User: Which surface of this bacterial DUF1330 domain-containing protein does the 89-residue minibinder cover?

Target: MSGYIIYHYNIVDKERINELGPLSLPIVEKYKGELVVASPVTCLEGSPYTHMVVYKFASMEKAQAFYESAESRELSKLRNEVTEGFVVLVPEYGHDYV

Starting binder: SLEAEEAFEELKKSEEYKRYFLKMAADGEAYGAVEGKDEKVFRSFLRAWAEGFKGYPVISRIAEALAEAPSVEEAIDLFLREVRELRSQ

Structure prediction before any mutation:
């Protein structure tokens, strides 16, 4: 069952935010993840945040291994300096009649 | 510059180039690193890609060549031309 890592945030350092993608994407590739969203968002209701990034992994275990890796923990320091928001781990919606 | 053009011509034929150049472009677009035409931001963006993708020699070399181009304006134009070409395929 696929797992998603979802970041939703405001940018607080517009110059350094550009470093985040290229430092994160090779780690995502190492853990066989896929970048499926990276964009400004249109707020329809409630969110105080402007951007969303979503990585999809083939399993919750792979998603968690990506997030807990030494490389990701180091990158989180930069992310926390240049953004304000949250990150969550979310399982794929289950639809199983078999 | 000449070095950037040589890097593009030699490396454009690889599957790594096709896979990652549009991802680099999308990343830049999401944060305005190219369309804003700020030389410091553009170079910083490309240096970050060269470092982040150092295990991927095609895209890392392209990013480094663009970041080190003597004329940032020419490097931006080349970057945008490649994006248009790849998106038209």
């Amino acid at each position: 069952m696929s797992g998603y890592i979802i970041y939703h945030y405001n940018i607080v350092d517009k110059e350094r935010i550009n470093e985040l993608g290229p430092l994160s994407l090779p780690i995502v590739e190492k853990y066989k993840g896929e970048l499926v969203v990276a964009s400004p968002v249109t707020c329809l209701e409630g969110s105080p945040y402007t951007h969303m990034v979503v990585y999809k992994f083939a399993s919750m275990e792979k998603a968690q291994a990506f997030y807990e890796s030494a490389e990701s923990r180091e990158l989180s320091k930069l992310r926390n300096e240049v953004t304000e928001g949250f990150v969550v781990l979310v399982p794929e919606y289950g639809h199983d009649y078999v | 510059s000449l070095e950037a053009e040589e890097a593009f011509e030699e490396l454009k034929k690889s599957e790594e180039y096709k896979r990652y150049f549009l991802k680099m472009a999308a990343d830049g677009e999401a944060y305005g690193a190219v369309e804003g035409k700020d030389e410091k931001v553009f170079r910083s963006f490309l240096r970050a890609w060269a470092e982040g993708f150092k295990g991927y020699p095609v895209i890392s070399r392209i990013a480094e060549a663009l970041a080190e181009a003597p004329s940032v304006e020419e490097a931006i134009d080349l970057f945008l031309r490649e994006v248009r070409e790849l998106r038209s395929q």

Reply: It covers a helical stretch of the target, from Ile17 to Glu29, and neighbouring strand and loop residues. The binder's second helix places Arg19 and Tyr20 at target Glu29, and Tyr31 beside target Tyr9. Its third helix lays Phe45, Ala48, Trp49 and Phe53 along the helical stretch. Every structure here is predicted, and every outcome is computed from those structures rather than measured.

User: Taking the starting binder as the reference, what does the edit p.Gly52Leu do?

Reply: The modelled interface deteriorates. Gly52, in the binder's third helix, only grazes target Pro22, Leu23 and Pro26, and the leucine variant cannot be placed reliably. The helices probably approach too closely here to admit a large side chain.

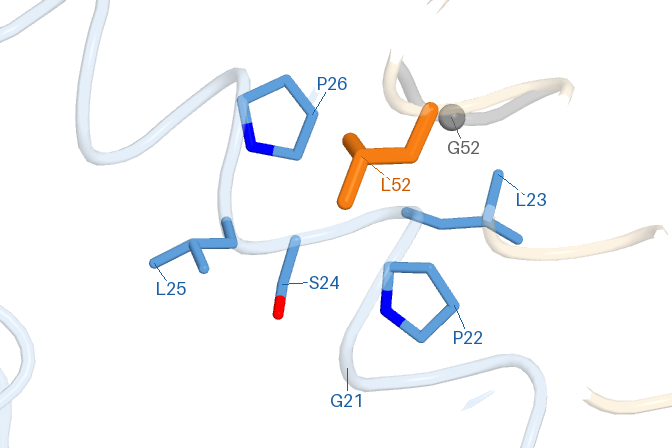
Close-up of p.Gly52Leu laid onto the reference pose, with the old residue gray, the new one orange and target Gly21 through Pro26 blue. Each close-up shows one of several predicted models, with close polar atoms joined by dashes; some don't hold up in repeat predictions, and the text doesn't count them.

User: What about p.Phe45Ala?

Reply: It is expected to hurt. Phe45 rests against target Asn18 from the binder's third helix, and with alanine no dependable arrangement emerges. A methyl group likely cannot cover the surface that the ring did.

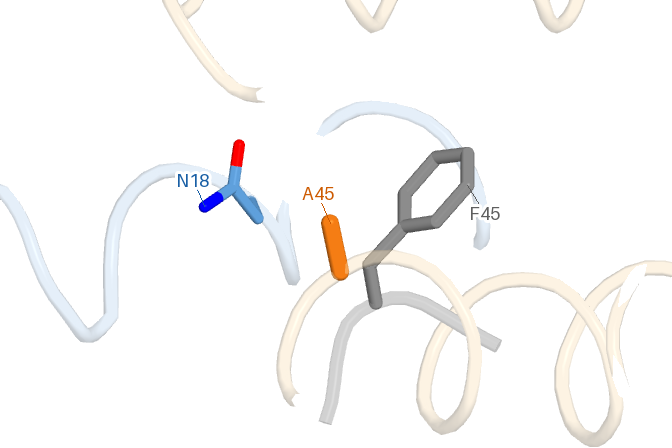
The edit p.Phe45Ala beside target Asn18.

User: How does p.Tyr31Val+p.Ala48Trp fare?

Reply: The modelled interface deteriorates sharply. Binder Tyr31 hydrogen-bonds to target Tyr9 and touches Ile11, Ile17 and His51, while binder Ala48 sits against target Glu19 and Pro22. The variant's placement is uncertain. Valine may leave a hollow and tryptophan may crowd the target helix, but their effects cannot be separated.

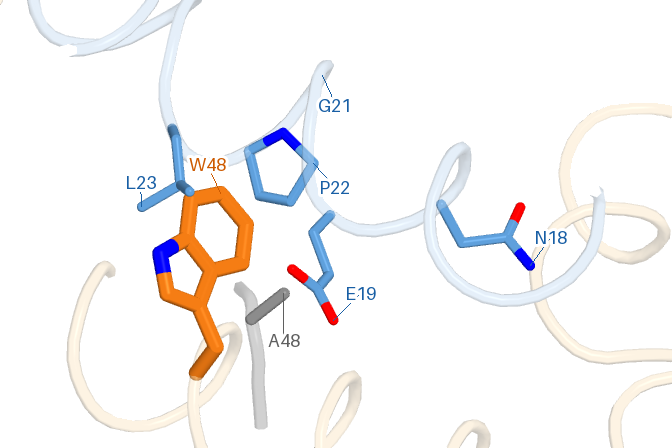
The edit p.Ala48Trp laid onto the reference pose, near target Asn18, Glu19 and Pro22.

User: And p.Glu51Met?

Reply: This edit is expected to hurt. Glu51, in the binder's third helix, has no persistent target contact, yet methionine leaves the docking unresolved. The contacts do not explain this result.

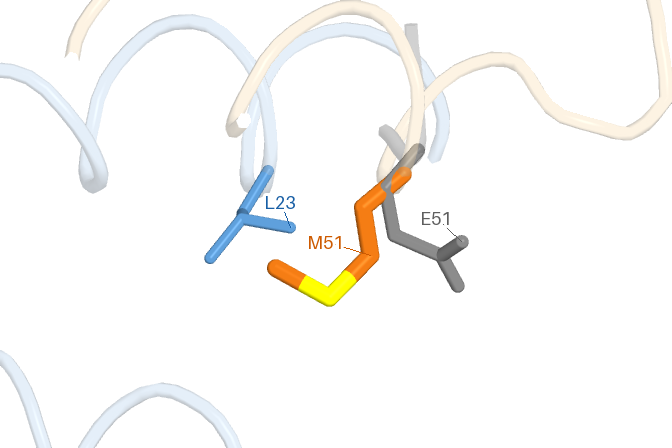
The edit p.Glu51Met beside target Leu23.

User: What happens with p.Asp27Phe?

Reply: The modelled interface improves greatly, and this variant becomes the reference. Asp27, in the binder's second helix, only brushed target Asn18, Gly21 and Pro22. Phenylalanine nestles among target Gly21, Leu25, Leu35, Ala38, Val53 and Tyr55, where helix meets strands. This largely nonpolar pocket presumably suits a ring much better than a carboxylate, which is costly to remove from water. Elsewhere, binder Lys23 gains target Leu35, and binder Met24 reaches target Pro22 as binder Trp49 loses its hold there.

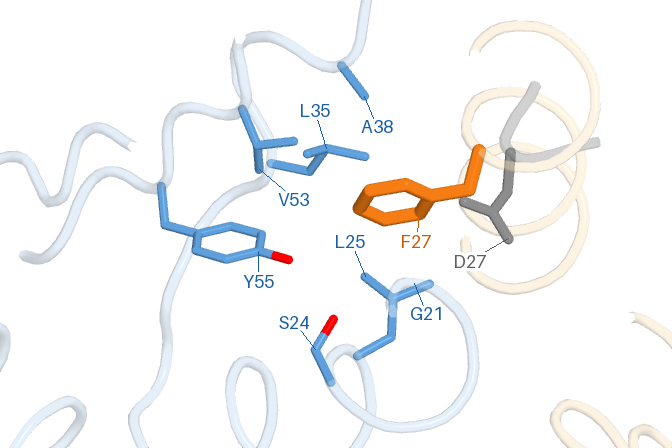
The edit p.Asp27Phe among target Gly21, Leu25, Leu35, Ala38, Val53 and Tyr55.

User: How does p.Lys23Ile compare with that reference?

Reply: It is expected to hurt badly. From the binder's second helix, Lys23 lies along target Leu25 and Leu35 and forms a salt bridge with target Glu29. Isoleucine yields no trustworthy placement. Being shorter and branched near the backbone, it may be unable to follow lysine's path.

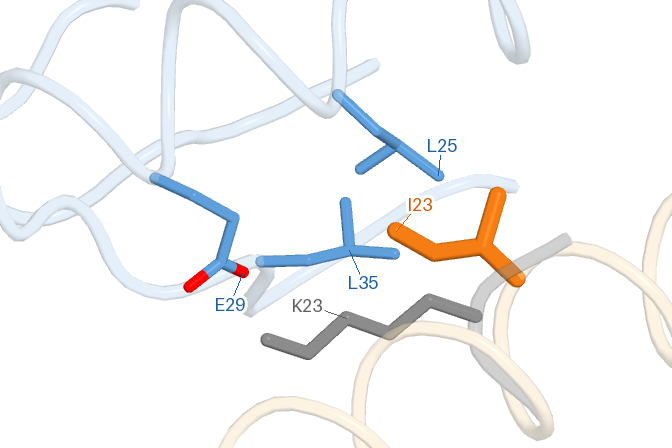
The edit p.Lys23Ile laid onto the reference pose, with target Leu25, Glu29 and Leu35.

User: And the combination p.Lys23Ile+p.Phe53Met?

Reply: Again the modelled interface deteriorates steeply. Besides replacing the lysine, this removes the binder's third-helix ring that covers target Leu25 and Pro26, and the complex cannot be modelled with confidence. Since p.Lys23Ile alone is very damaging, the round says little about methionine.

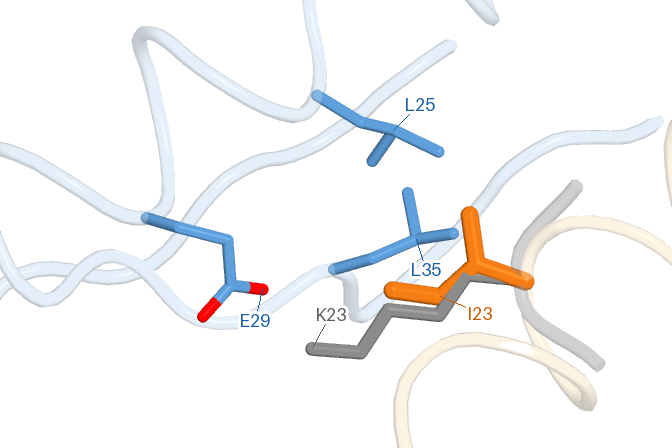
The p.Lys23Ile edit of this pair, laid onto the reference pose near target Leu25, Glu29 and Leu35.

User: What does p.Ala30Gln+p.Ala48Val do?

Reply: The pair is expected to hurt severely. Ala30, in the binder's second helix, has a backbone hydrogen bond with target His51, and binder Ala48 fits against target Glu19 and Pro22. With both enlarged, the binder finds no convincing position. Crowding is plausible at either site.

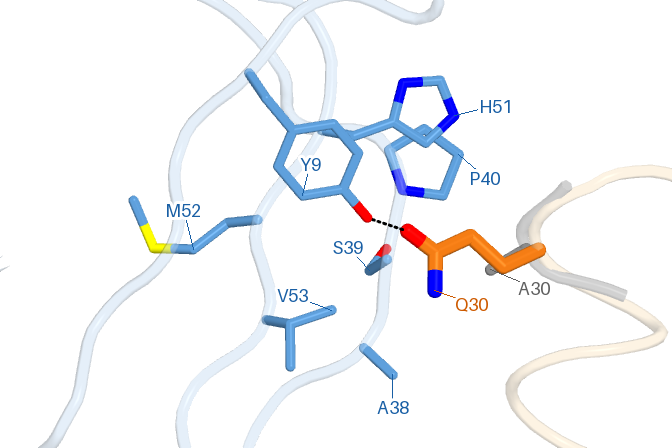
The edit p.Ala30Gln near target Ala38, Ser39, Pro40 and His51.

User: What about p.Ala48Asn alone?

Reply: The modelled interface deteriorates. Asparagine keeps target Glu19 but trades Pro22 for Asn18. Binder Trp49 now meets target Gly21, Pro22 and Leu25, while binder Met24 loses Pro22. The larger, polar side chain seems to disturb the close fit, and the added contacts do not compensate.

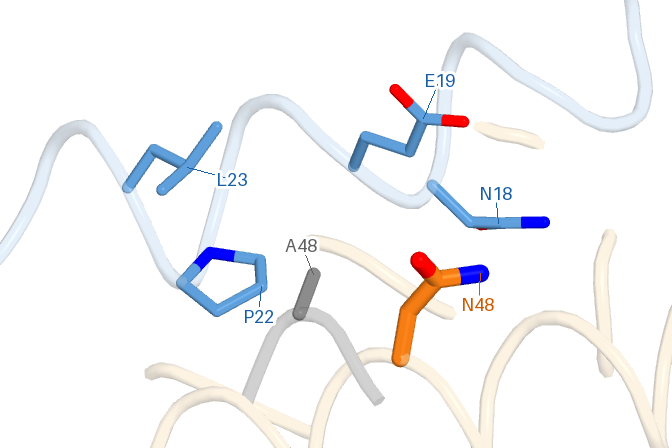
The edit p.Ala48Asn with target Asn18, Glu19, Pro22 and Leu23.

User: How does p.Tyr31Phe turn out?

Reply: It is expected to help, and it joins the reference. This second-helix ring gives up its hydrogen bond to target Tyr9 but still touches Tyr9, Ile11, Ile17 and His51. It adds contact with target Val53 and a backbone hydrogen bond with target Asn18. Without the hydroxyl, the ring may settle better into mostly hydrophobic surroundings.

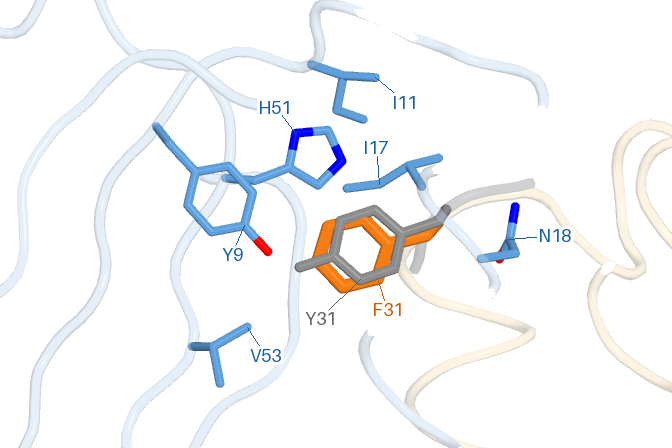
The edit p.Tyr31Phe among target Tyr9, Ile11, Ile17, Asn18, His51 and Val53.

User: What comes of p.Tyr20Leu+p.Trp49Ser?

Reply: The modelled interface improves, so both edits carry forward. Leu20, in the binder's second helix, leans on target Glu29 as tyrosine did. Ser49, in the third, meets target Pro22, which tryptophan only skimmed. Binder Phe53 also gains that proline, while binder Met24 loses it. Less bulk may let the helices seat better, though neither edit can be credited alone.

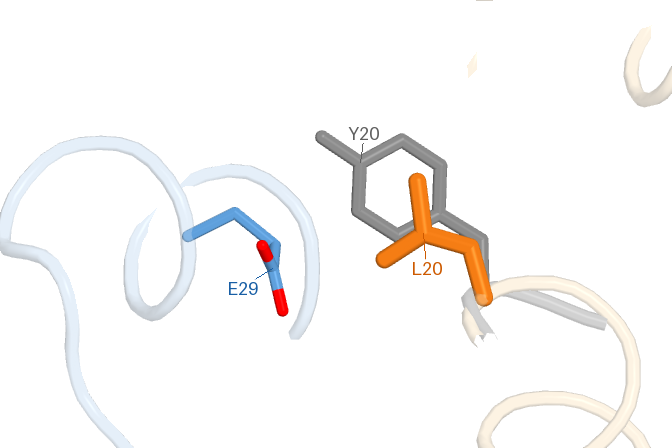
The edit p.Tyr20Leu beside target Glu29.

User: And p.Phe31Tyr+p.Ala33Gln?

Reply: Together they are expected to hurt greatly. Binder Tyr31 recovers the hydrogen bond to target Tyr9 but loses target Val53 and the backbone bond with Asn18. Ala33, in a binder loop, touched target Asn18, whereas glutamine finds no lasting partner. The earlier comparison suggests tyrosine contributes, but glutamine's share is unknown.

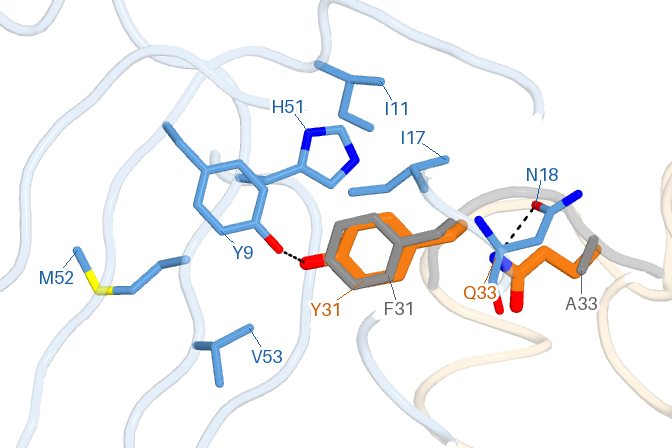
The edits p.Phe31Tyr+p.Ala33Gln with target Tyr9, Ile17, Asn18, His51 and Val53.

User: What does p.Ala48Val do by itself?

Reply: The modelled interface deteriorates heavily. Valine contacts target Pro26 in place of Glu19 and Pro22. The binder's second helix suffers too: Lys23, Phe27 and Phe31 lose target Leu35, Leu25 and His51, respectively. Even a small branched side chain here apparently displaces the binder as a whole.

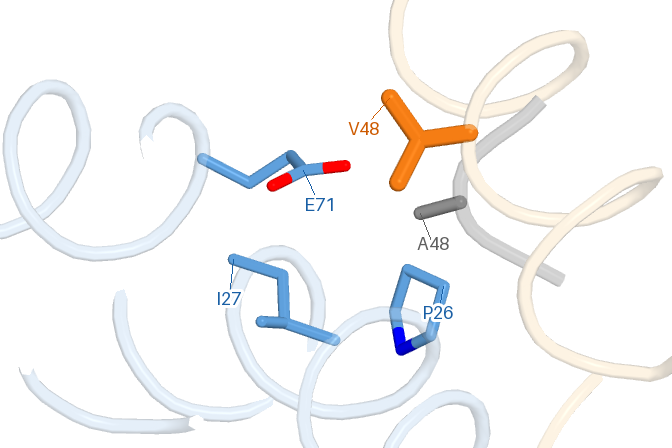
The edit p.Ala48Val, with the old binder laid onto the new pose near target Pro26, Ile27 and Glu71.

User: How about p.Met24Leu+p.Ala69Met?

Reply: This pair is expected to help, and both enter the reference. Met24, in the binder's second helix, had only glancing contact with target Leu25. Leucine sits against target Pro22, as binder Ser49 eases away from it. Binder position 69, in a loop, has no consistent target contact before or after. Leucine covering the nonpolar proline ring is the likelier explanation, but no variant isolates it.

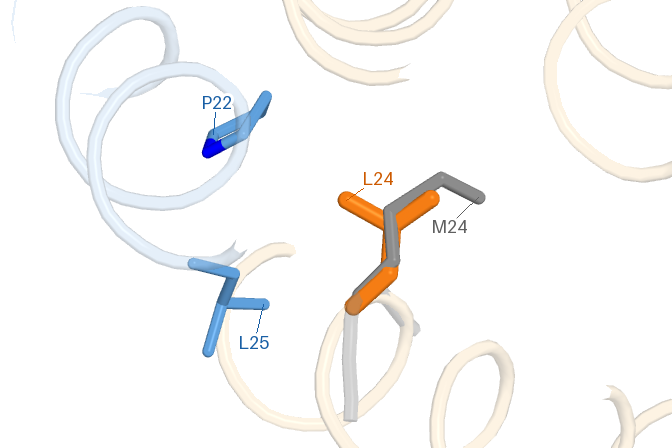
The edit p.Met24Leu with target Pro22 and Leu25.

User: What is the effect of p.Ala30Pro?

Reply: With proline, the modelled interface deteriorates. The backbone hydrogen bond with target His51 gives way to contact with target Pro40. Binder Phe31 gains target Ala38 but loses Ile11 and Ile17, and binder Ala33 adds a backbone hydrogen bond with target Asn18. Proline, rigid and lacking an amide hydrogen, may distort the helix end and shift the neighbouring ring.

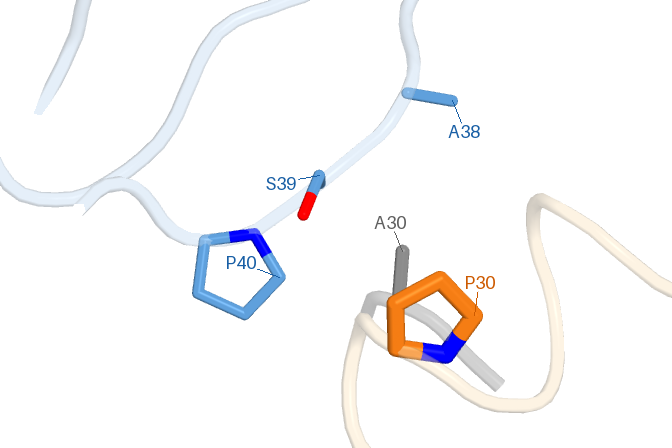
The edit p.Ala30Pro beside target Ala38, Ser39 and Pro40.

User: And p.Ala48Asn+p.Ser49Trp?

Reply: These edits are expected to hurt. Binder position 48 still meets target Glu19 and Pro22, and position 49 still only grazes that proline, but binder Ser44 loses its hydrogen bond to target Glu19. This fits asparagine's earlier result, although tryptophan could contribute.

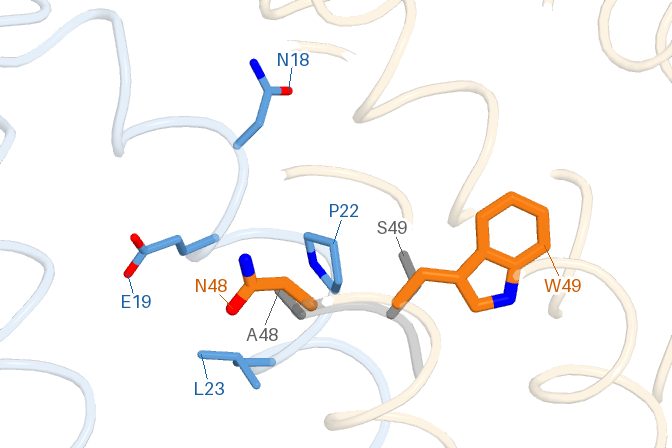
The edits p.Ala48Asn+p.Ser49Trp with target Asn18, Glu19, Pro22 and Leu23.

User: What does p.Lys23Met do?

Reply: The modelled interface is essentially unchanged, and the reference keeps lysine. Methionine preserves contact with target Leu25 and Leu35 without the Glu29 salt bridge, and binder Ala30 gains target Ala38. Set beside isoleucine, this suggests that a long, unbranched chain matters more here than charge.

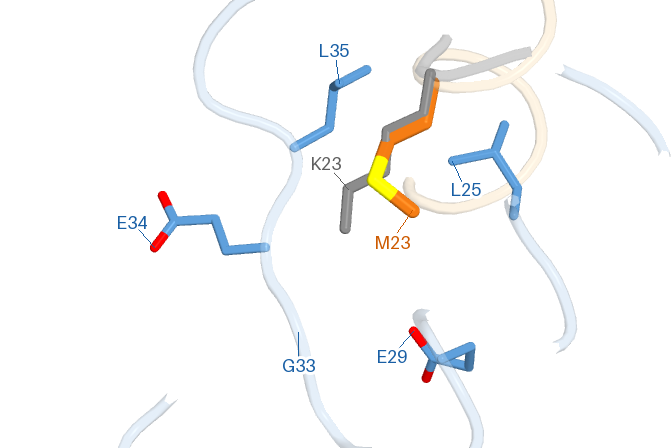
The edit p.Lys23Met near target Leu25, Glu29 and Leu35.

User: Which design ranks highest overall?

Reply: The one carrying p.Tyr20Leu+p.Met24Leu+p.Asp27Phe+p.Tyr31Phe+p.Trp49Ser+p.Ala69Met. Its modelled interface improves greatly on the start and is predicted with confidence.

Its sequence: SLEAEEAFEELKKSEEYKRLFLKLAAFGEAFGAVEGKDEKVFRSFLRASAEGFKGYPVISRIAEALAEMPSVEEAIDLFLREVRELRSQ

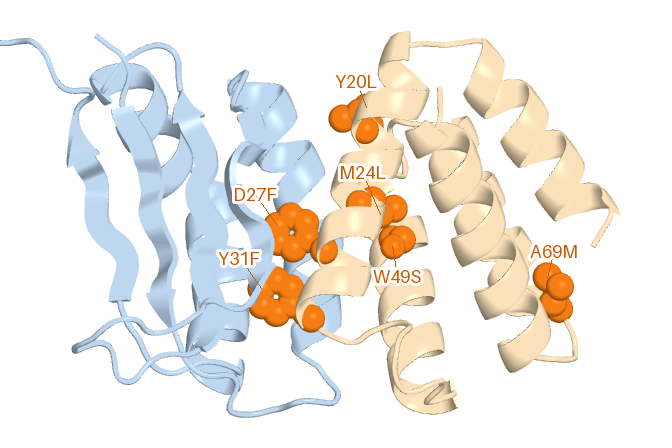
The whole final complex, with the target pale blue, the binder pale orange and side chains that differ from the start as orange spheres.

User: So what does this target want from a binder?

Reply: The predictions favor two nonpolar rings on the binder's second helix: Phe27 in the pocket around target Leu25, Leu35 and Tyr55, and Phe31 against target Tyr9, Ile11 and Ile17. Binder position 23 suits a long, unbranched lysine or methionine. Leucines at binder positions 20 and 24 and serine at 49 are supported only as parts of paired edits.

On the binder's third helix, they favor small residues, Ala48 and Gly52, close to target Pro22, flanked by Phe45 and Phe53. Polar links complete the modelled interface, from binder Arg19, Lys40 and Ser44 to target Glu29, Glu15 and Glu19 respectively, though no round edits those positions.

In the binder, the predictions argue against aspartate at 27, a ring hydroxyl at 31, isoleucine at 23, proline at 30, methionine at 51, trimming Phe45 to alanine, and added bulk at 48 or 52.